# Changing a nanobody against a transglycosylase SLT domain-containing protein

A tyrosine, set where a helix gives way to a loop, is the landmark of this site on a transglycosylase SLT domain-containing protein from Gammaproteobacteria. The binder is a 124-residue nanobody. All structures and outcomes here come from computation, not measurement.

Target sequence: MKGVAFGISLSLIPLSSMAADCFDMAGRDYKIDPDLLRAISWQESRFKIDAIGRNPVTGYGSGLMQIDSQHFNELSRYGIKPDHLLSDACLNIYTGAYYLAQA

Starting nanobody: QVQLVESGGGLVQAGDSLRLACAASGITDSILGMGWFRQAPGKEREYIARIFVPFGSTYYADSVKGRYTISRDNAKNTAYLQMNSLKPEDTANYYCAAKDRENTKGLFGAFDYWGQGTQVTVSS

Co-folded model of the target and the binder:
């Protein structure tokens, strides 16, 4: 019914432009290769900021890095609310980098 | 390596507003986050607000949500806590805190540096 006009100009959705900066910043701060963080986010969410994935053992994953719901009590103690993990790409990426660094 | 100095506390009436400031000095480019806590006499310290420095992401405790606003002036390395519609139960010693980005063993809201506190008293 509705078509997207495909002309000479390519409409770029800047879905991940702020997220791209956050991978680099989080990688620097947590000493993790930013391309590893990008690969995880692609694998976990296909770069979808509001992704929710089922985890039959622990509940569900939230956002770009699929932050597991089992961590929500700890995160809330540090002022990181579950609903912000779905709307704040950079908070999500930093949270994922933190848990990866703990391994 | 970072020192925090709070200011702006005082005695106000219920319904008034007050703005606290937390000036950071030292190696301030290492600051990843800044937050505010409060402690009333005989009570546990309460985590009330935080700002994540790279992106300005904020958190507020339910007890202050809608009434308090945290902000930061990056040029001055200063965090502010705007407190509106103050109630007597907001009476407390207010502490500023900061997270060092080099300490990766704690979550970015687990603060490393603390100020001395500034007293806020709200009378009826």
């Amino acid at each position: 019914m509705k078509g997207v006009a495909f002309g000479i100009s390519l409409s770029l959705i800047p879905l991940s432009s702020m997220a791209a900066d956050c991978f680099d910043m989080a990688g620097r701060d947590y000493k993790i290769d930013p391309d590893l963080l990008r690969a995880i986010s692609w694998q976990e969410s296909r770069f979808k900021i509001d992704a929710i994935g089922r985890n039959p053992v622990t509940g569900y994953g939230s956002g770009l890095m699929q932050i597991d719901s089992q961590h929500f009590n700890e995160l809330s103690r540090y002022g990181i609310k579950p609903d912000h993990l779905l709307s704040d790409a950079c908070l999500n990426i930093y949270t994922g980098a933190y848990y990866l660094a703990q391994a | 390596q970072v020192q925090l100095v709070e200011s702006g506390g005082g005695l106000v009436q219920a319904g008034d507003s007050l703005r606290l400031a937390c000036a950071a000095s030292g190696i301030t480019d290492s600051i990843l986050g800044m937050g505010w806590f409060r402690q009333a006499p005989g009570k546990e310290r309460e985590y009330i607000a935080r700002i994540f420095v790279p992106f300005g992401s904020t958190y507020y405790a339910d007890s202050v949500k809608g009434r308090y606003t945290i902000s930061r002036d990056n040029a001055k390395n200063t965090a502010y806590l705007q407190m509106n519609s103050l109630k007597p139960e907001d009476t407390a010693n207010y502490y500023c805190a900061a997270k060092d980005r080099e300490n990766t063993k704690g979550l970015f809201g687990a603060f490393d540096y603390w100020g001395q506190g500034t007293q806020v008293t709200v009378s009826s």

Numbering is sequential along each chain, not by an antibody scheme, which makes the landmark target Y78. Residues belong to the binder unless marked as the target's. Each trial changes the current lead, the best design so far, and is compared with it.

1. Q: How would you describe the impact of G106V+L107D on binding? A: Strongly negative, the prediction says. In CDR3, G106 grazes target Y30 and Y98, while L107 nestles among target L75, Y78, I80 and Y98. The variant has no reliable pose. Burying a charge in that hydrophobic patch is a plausible cause, though neither change is isolated.

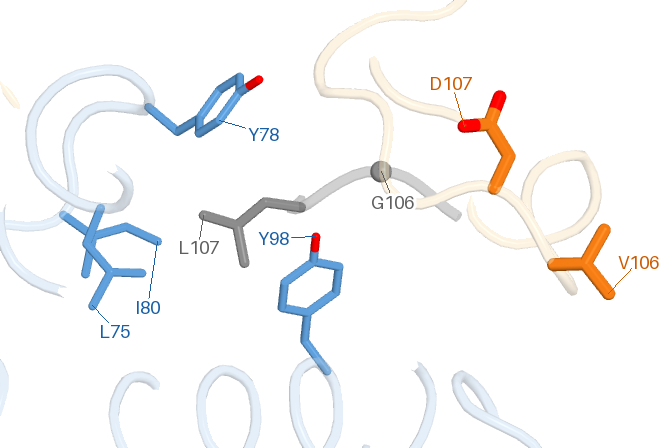
G106V+L107D overlaid on the earlier pose, with old side chains gray, new ones orange, and target L75, Y78, I80 and Y98 blue. In every panel, a dashed line is a polar contact in that particular model; some don't hold up in repeat predictions, and the text doesn't count them.

2. Q: Is S57T likely to hurt the interaction? A: Yes, it is predicted to hurt badly. S57 in CDR2 hydrogen-bonds to target D88. Threonine keeps the hydroxyl, yet no convincing complex forms, perhaps because its extra methyl does not fit.

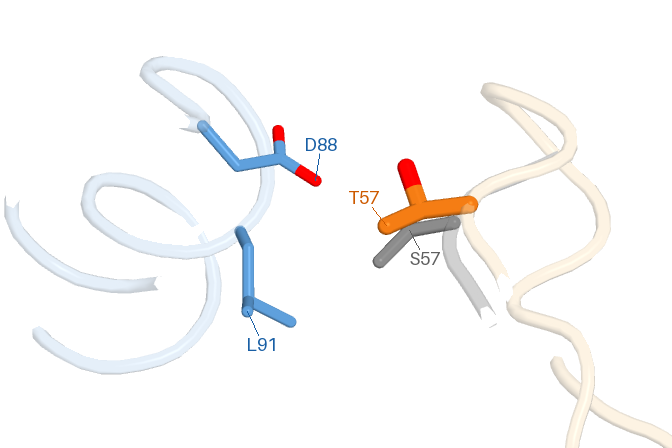
S57T overlaid on the earlier pose, beside target D88 and L91.

3. Q: Is F108R an upgrade over the current lead? A: No, it is a steep predicted downgrade. F108 in CDR3 lies against target I80, L91 and Y94. Arginine leaves the placement uncertain, probably because its charge suits these nonpolar surfaces poorly.

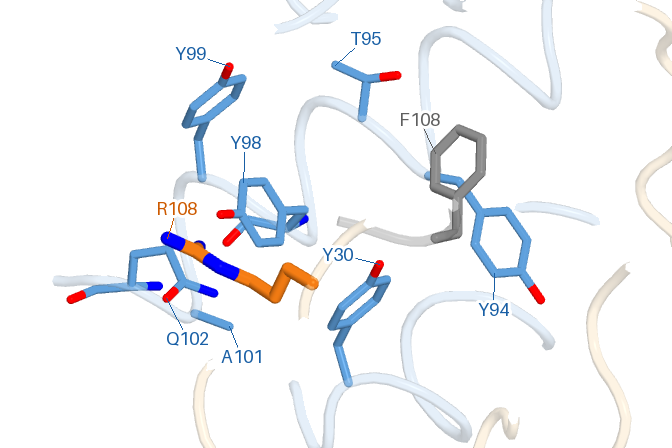
F108R overlaid on the earlier pose, near target Y94, T95 and Y98.

4. Q: Is T104W better, worse or a tie? A: Far worse, as computed. T104 in CDR3 rests on target Y30, and its backbone hydrogen-bonds to target Q102. The variant does not dock reliably; the bulky ring may push that backbone out of place.

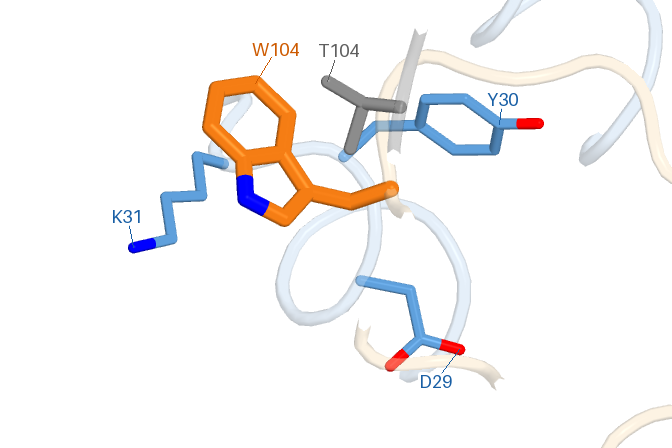
T104W with target D29, Y30 and K31.

5. Q: Does R50Y+R101N raise, lower or preserve binding? A: It sharply lowers predicted binding. R50 in CDR2 hydrogen-bonds to the backbone of target G79, and R101 in CDR3 forms a salt bridge with target D29, despite the like charge of target R28 nearby. Without both arginines no dependable pose emerges, and either loss could be responsible.

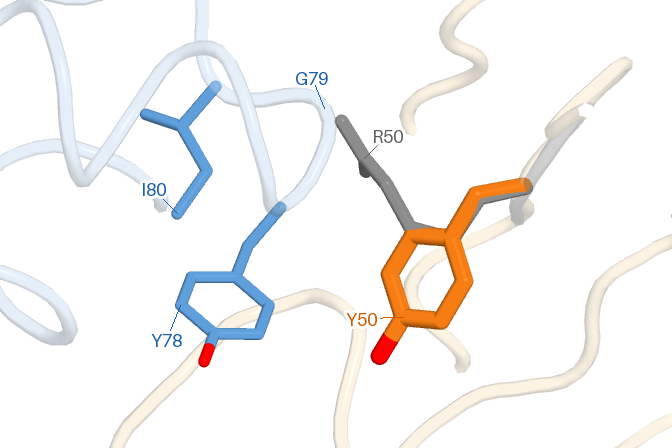
R50Y overlaid on the earlier pose, beside target Y78, G79 and I80.

6. Q: What is the impact of F52L+S57A? A: Very negative, by prediction. These CDR2 changes remove a ring that meets target Y94 and a hydroxyl that bonds to target D88. The complex becomes uncertain, and the two effects cannot be separated.

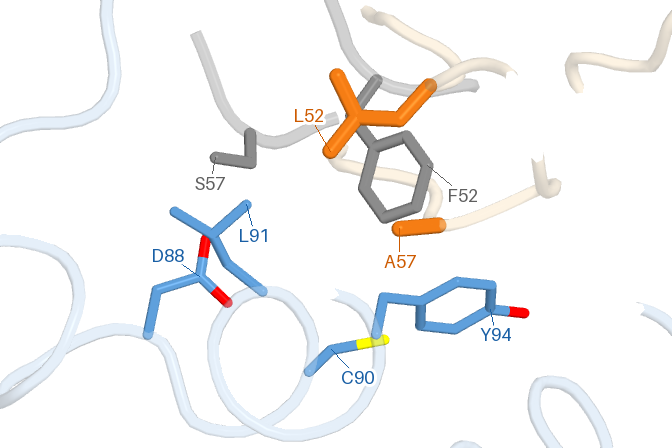
F52L+S57A with target D88, C90, L91 and Y94.

7. Q: Would F52W hurt the interaction? A: Yes, the expected damage is large. Tryptophan is aromatic like the phenylalanine lying against target Y94, but yields no trustworthy pose. Its larger ring may simply lack room.

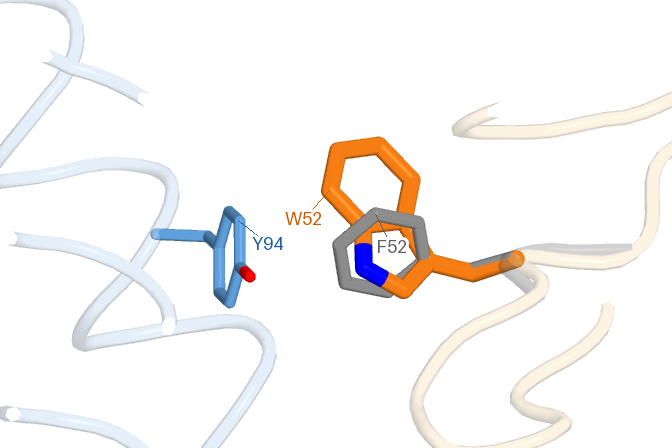
F52W overlaid on the earlier pose, beside target Y94.

8. Q: Is S57P an upgrade? A: No, it is a major computed downgrade. Proline has no hydroxyl to offer target D88, and it constrains the backbone. Either could explain why the variant finds no settled position.

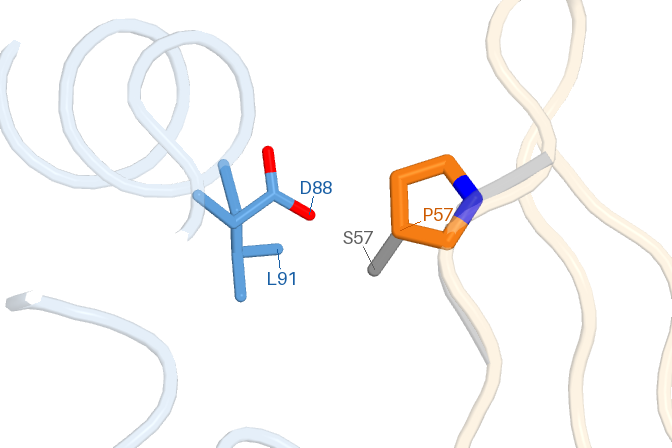
S57P overlaid on the earlier pose, near target D88 and L91.

9. Q: Which tag fits F55R: better, worse or tie? A: Worse, as predicted. F55 in CDR2 covers target C22, M25 and C90. Arginine gives no reliable pose, which suggests that this sulfur-rich, nonpolar patch prefers a hydrophobic partner.

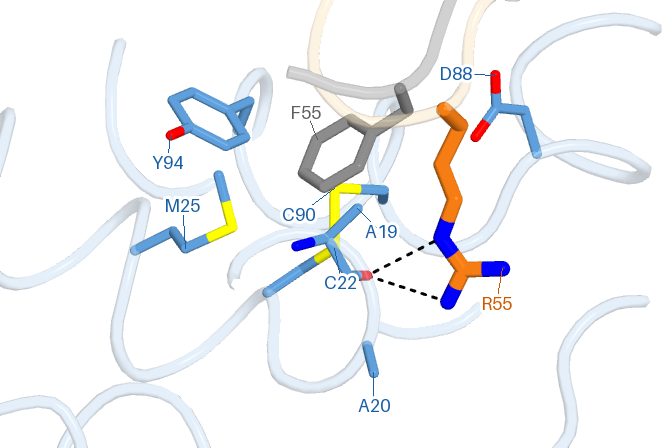
F55R with target C22, M25, D88 and C90.

10. Q: Does G106W raise, lower or preserve binding? A: It lowers modelled binding greatly. Glycine only brushes target Y30 and Y98, and any space beside it is probably too small for tryptophan, since the variant cannot be placed with confidence.

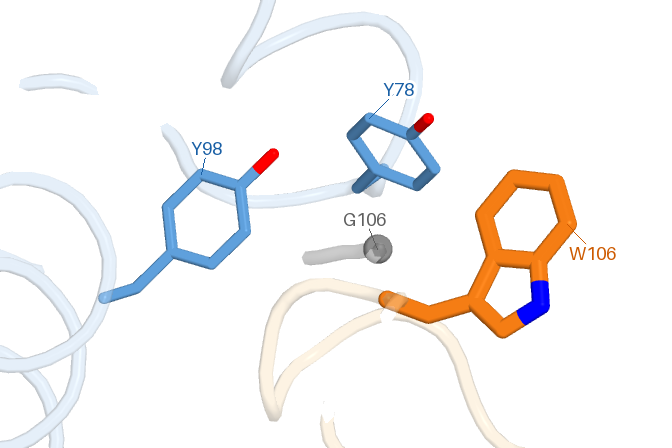
G106W with target Y78 and Y98.

11. Q: How would you describe the impact of G106A? A: Positive, the prediction says. Glycine's faint contact with target Y30 and Y98 becomes a faint contact with target Y98 alone, which does not explain the gain. Alanine may steady the loop by limiting its flexibility. This variant becomes the current lead.

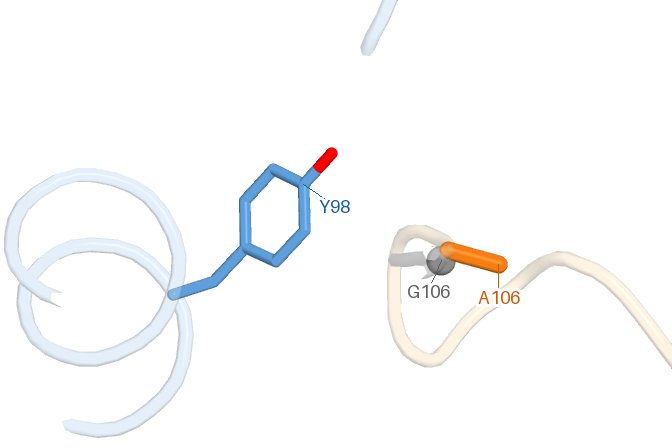
G106A with target Y98.

12. Q: Is A110W likely to hurt the interaction? A: Yes, severely in the prediction. A110 in CDR3 already reaches target Y78 with a single methyl group. Tryptophan probably overcrowds that spot, and no credible pose results.

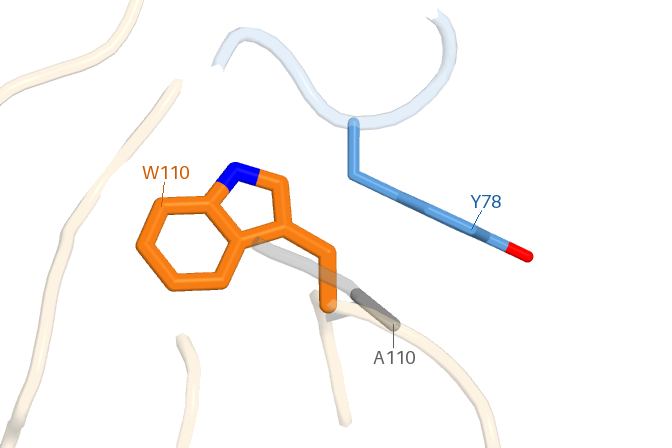
A110W overlaid on the earlier pose, beside target Y78.

13. Q: Is F108H an upgrade over the current lead? A: No, it is a large predicted downgrade. F108 only skims target I80 in this lead, yet histidine leaves the docking unresolved. Taken with F108R, this suggests that the position needs hydrophobic character, which a polar ring lacks.

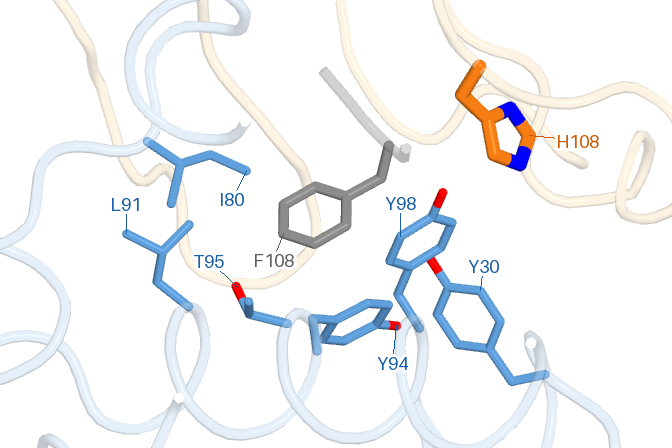
F108H overlaid on the earlier pose, among target I80, L91, Y94 and Y98.

14. Q: Is F52L+Y59M better, worse or a tie? A: Much worse, as computed. F52 has no persistent target contact in this lead, while Y59, also in CDR2, lies along target G79 and K81. Replacing both rings leaves no reliable pose. F52L appears in both this pair and trial 6, but neither isolates it.

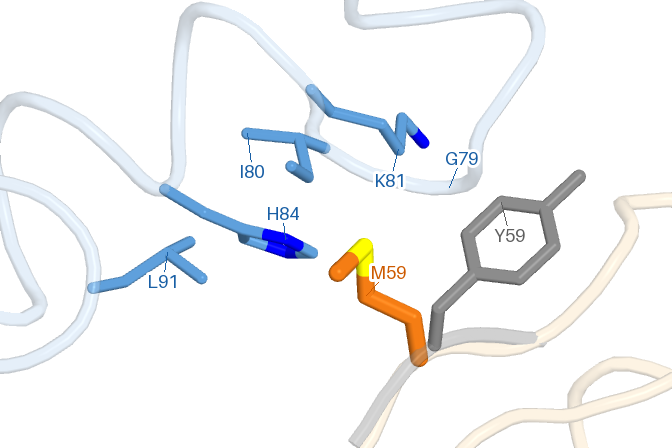
Y59M overlaid on the earlier pose, near target G79, K81 and H84.

15. Q: Does A110S raise, lower or preserve binding? A: It raises predicted binding. Serine sits against target Y78 as alanine does. Elsewhere, R50 moves its hydrogen bond from the backbone of target G79 to that of target Y78, and P54 meets target Y94. Y59 trades contact with target G79 for a hydrogen bond to target D88, and Y47 stops leaning on target Y78. The gain may come from this resettling. A110S joins G106A in the current lead.

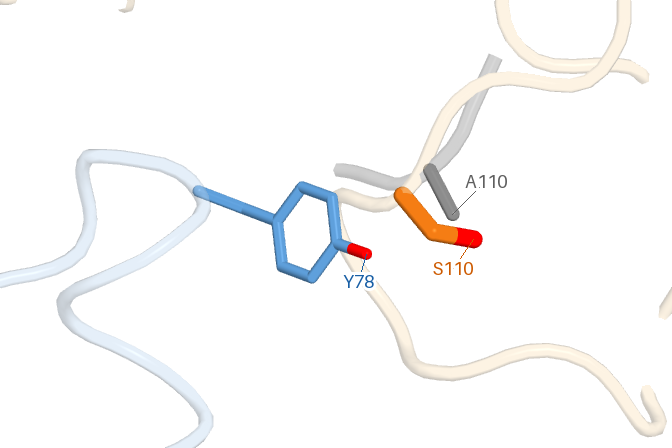
A110S with target Y78.

16. Q: What is the impact of F111V? A: Negative, by prediction. Neither residue at this CDR3 position keeps a target contact. L107 gains contact with target L75 while F52 loses target I80, so F111 may act indirectly, by supporting the loop.

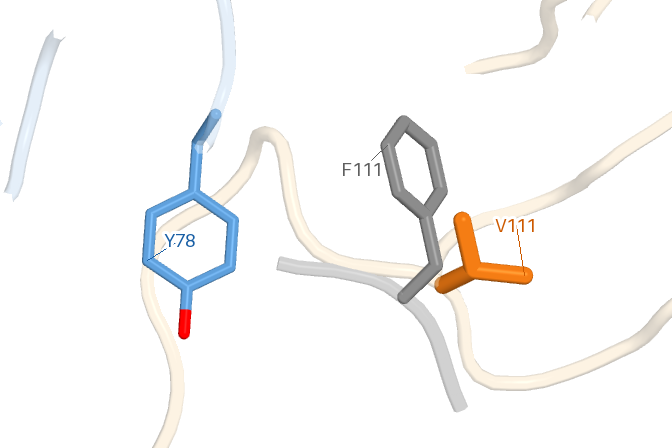
F111V with target Y78.

17. Q: Would R50Y alone hurt the interaction? A: Yes, the computed loss is large. Arginine's hydrogen bond to the backbone of target Y78 disappears, and tyrosine makes no lasting contact. F52 loses target I80, and F55 exchanges target L91 and Y94 for target M18. Y47 now touches and hydrogen-bonds to target Y78, apparently without making up for the arginine.

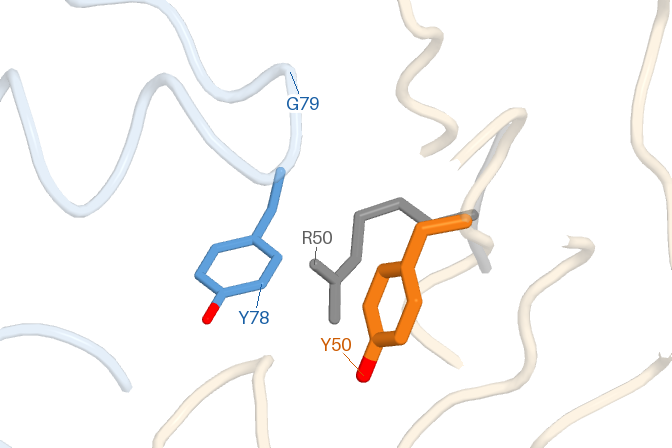
R50Y with target Y78 and G79.

18. Q: Is D29S+A106V an upgrade? A: Yes, it is a predicted upgrade. Binder position 29, in CDR1, has no stable target contact before or after. Valine adds a light touch on target Y78 to the one on target Y98. Y47 regains target Y78, Y59 regains target G79, and R50's bond returns to target G79, while F52 loses target I80 and P54 loses target Y94. Valine may fill a small gap, but neither change can take sole credit. Both enter the current lead.

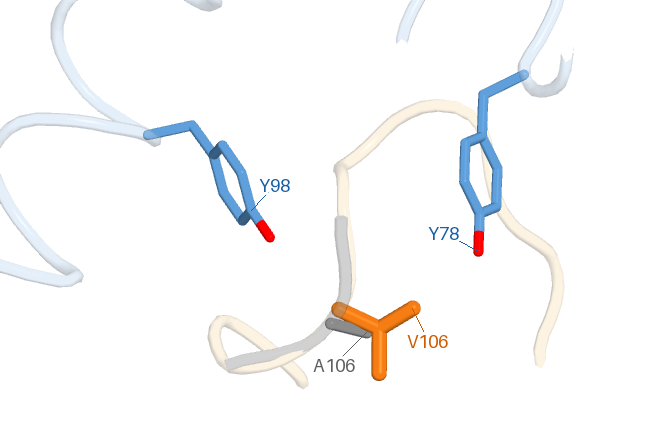
A106V with target Y78 and Y98.

19. Q: Which tag fits E102S: better, worse or tie? A: Roughly a tie, as modelled. E102 in CDR3 scarcely reaches target K31, and serine makes no consistent contact, so this charge seems to matter little. The current lead keeps E102.

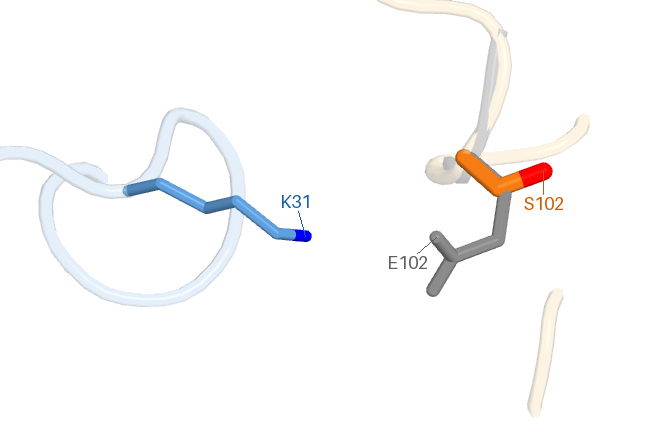
E102S with target K31.

The best design overall comes from trial 18 and carries D29S+G106V+A110S relative to the start. Its predicted binding is far better than the starting design's, and its interface is modelled with confidence.

Final nanobody: QVQLVESGGGLVQAGDSLRLACAASGITSSILGMGWFRQAPGKEREYIARIFVPFGSTYYADSVKGRYTISRDNAKNTAYLQMNSLKPEDTANYYCAAKDRENTKVLFGSFDYWGQGTQVTVSS

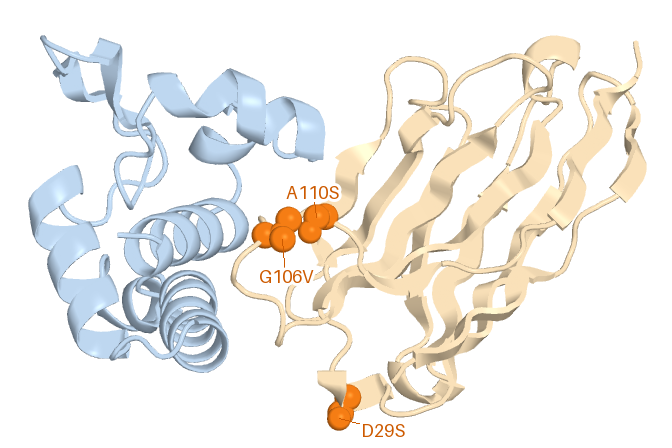
The final complex, with the target pale blue, the binder pale orange and the side chains changed from the start as orange spheres.

For this target, the predictions favor a hydrophobic core. L107 lies against target L75, Y78, I80 and Y98, F108 against target I80, L91, Y94, T95 and Y98, and F52 and F55 around target L91. Beside that core they favor specific polar links: R50 to the backbone at target Y78 or G79, S57 to target D88, and the backbone of T104 to target Q102. Y59 and the salt bridge from R101 to target D29 also persist, though neither is tested alone.

The predictions also favor modest side chains near target Y78 and Y98: alanine or valine at 106 and serine at 110, with F111 retained. Valine's place in the best design points to L107D as the likely problem in trial 1. They disfavor charged or polar residues in the core, tryptophan at 52, 104, 106 or 110, tyrosine at 50, and even as mild a change as threonine at 57.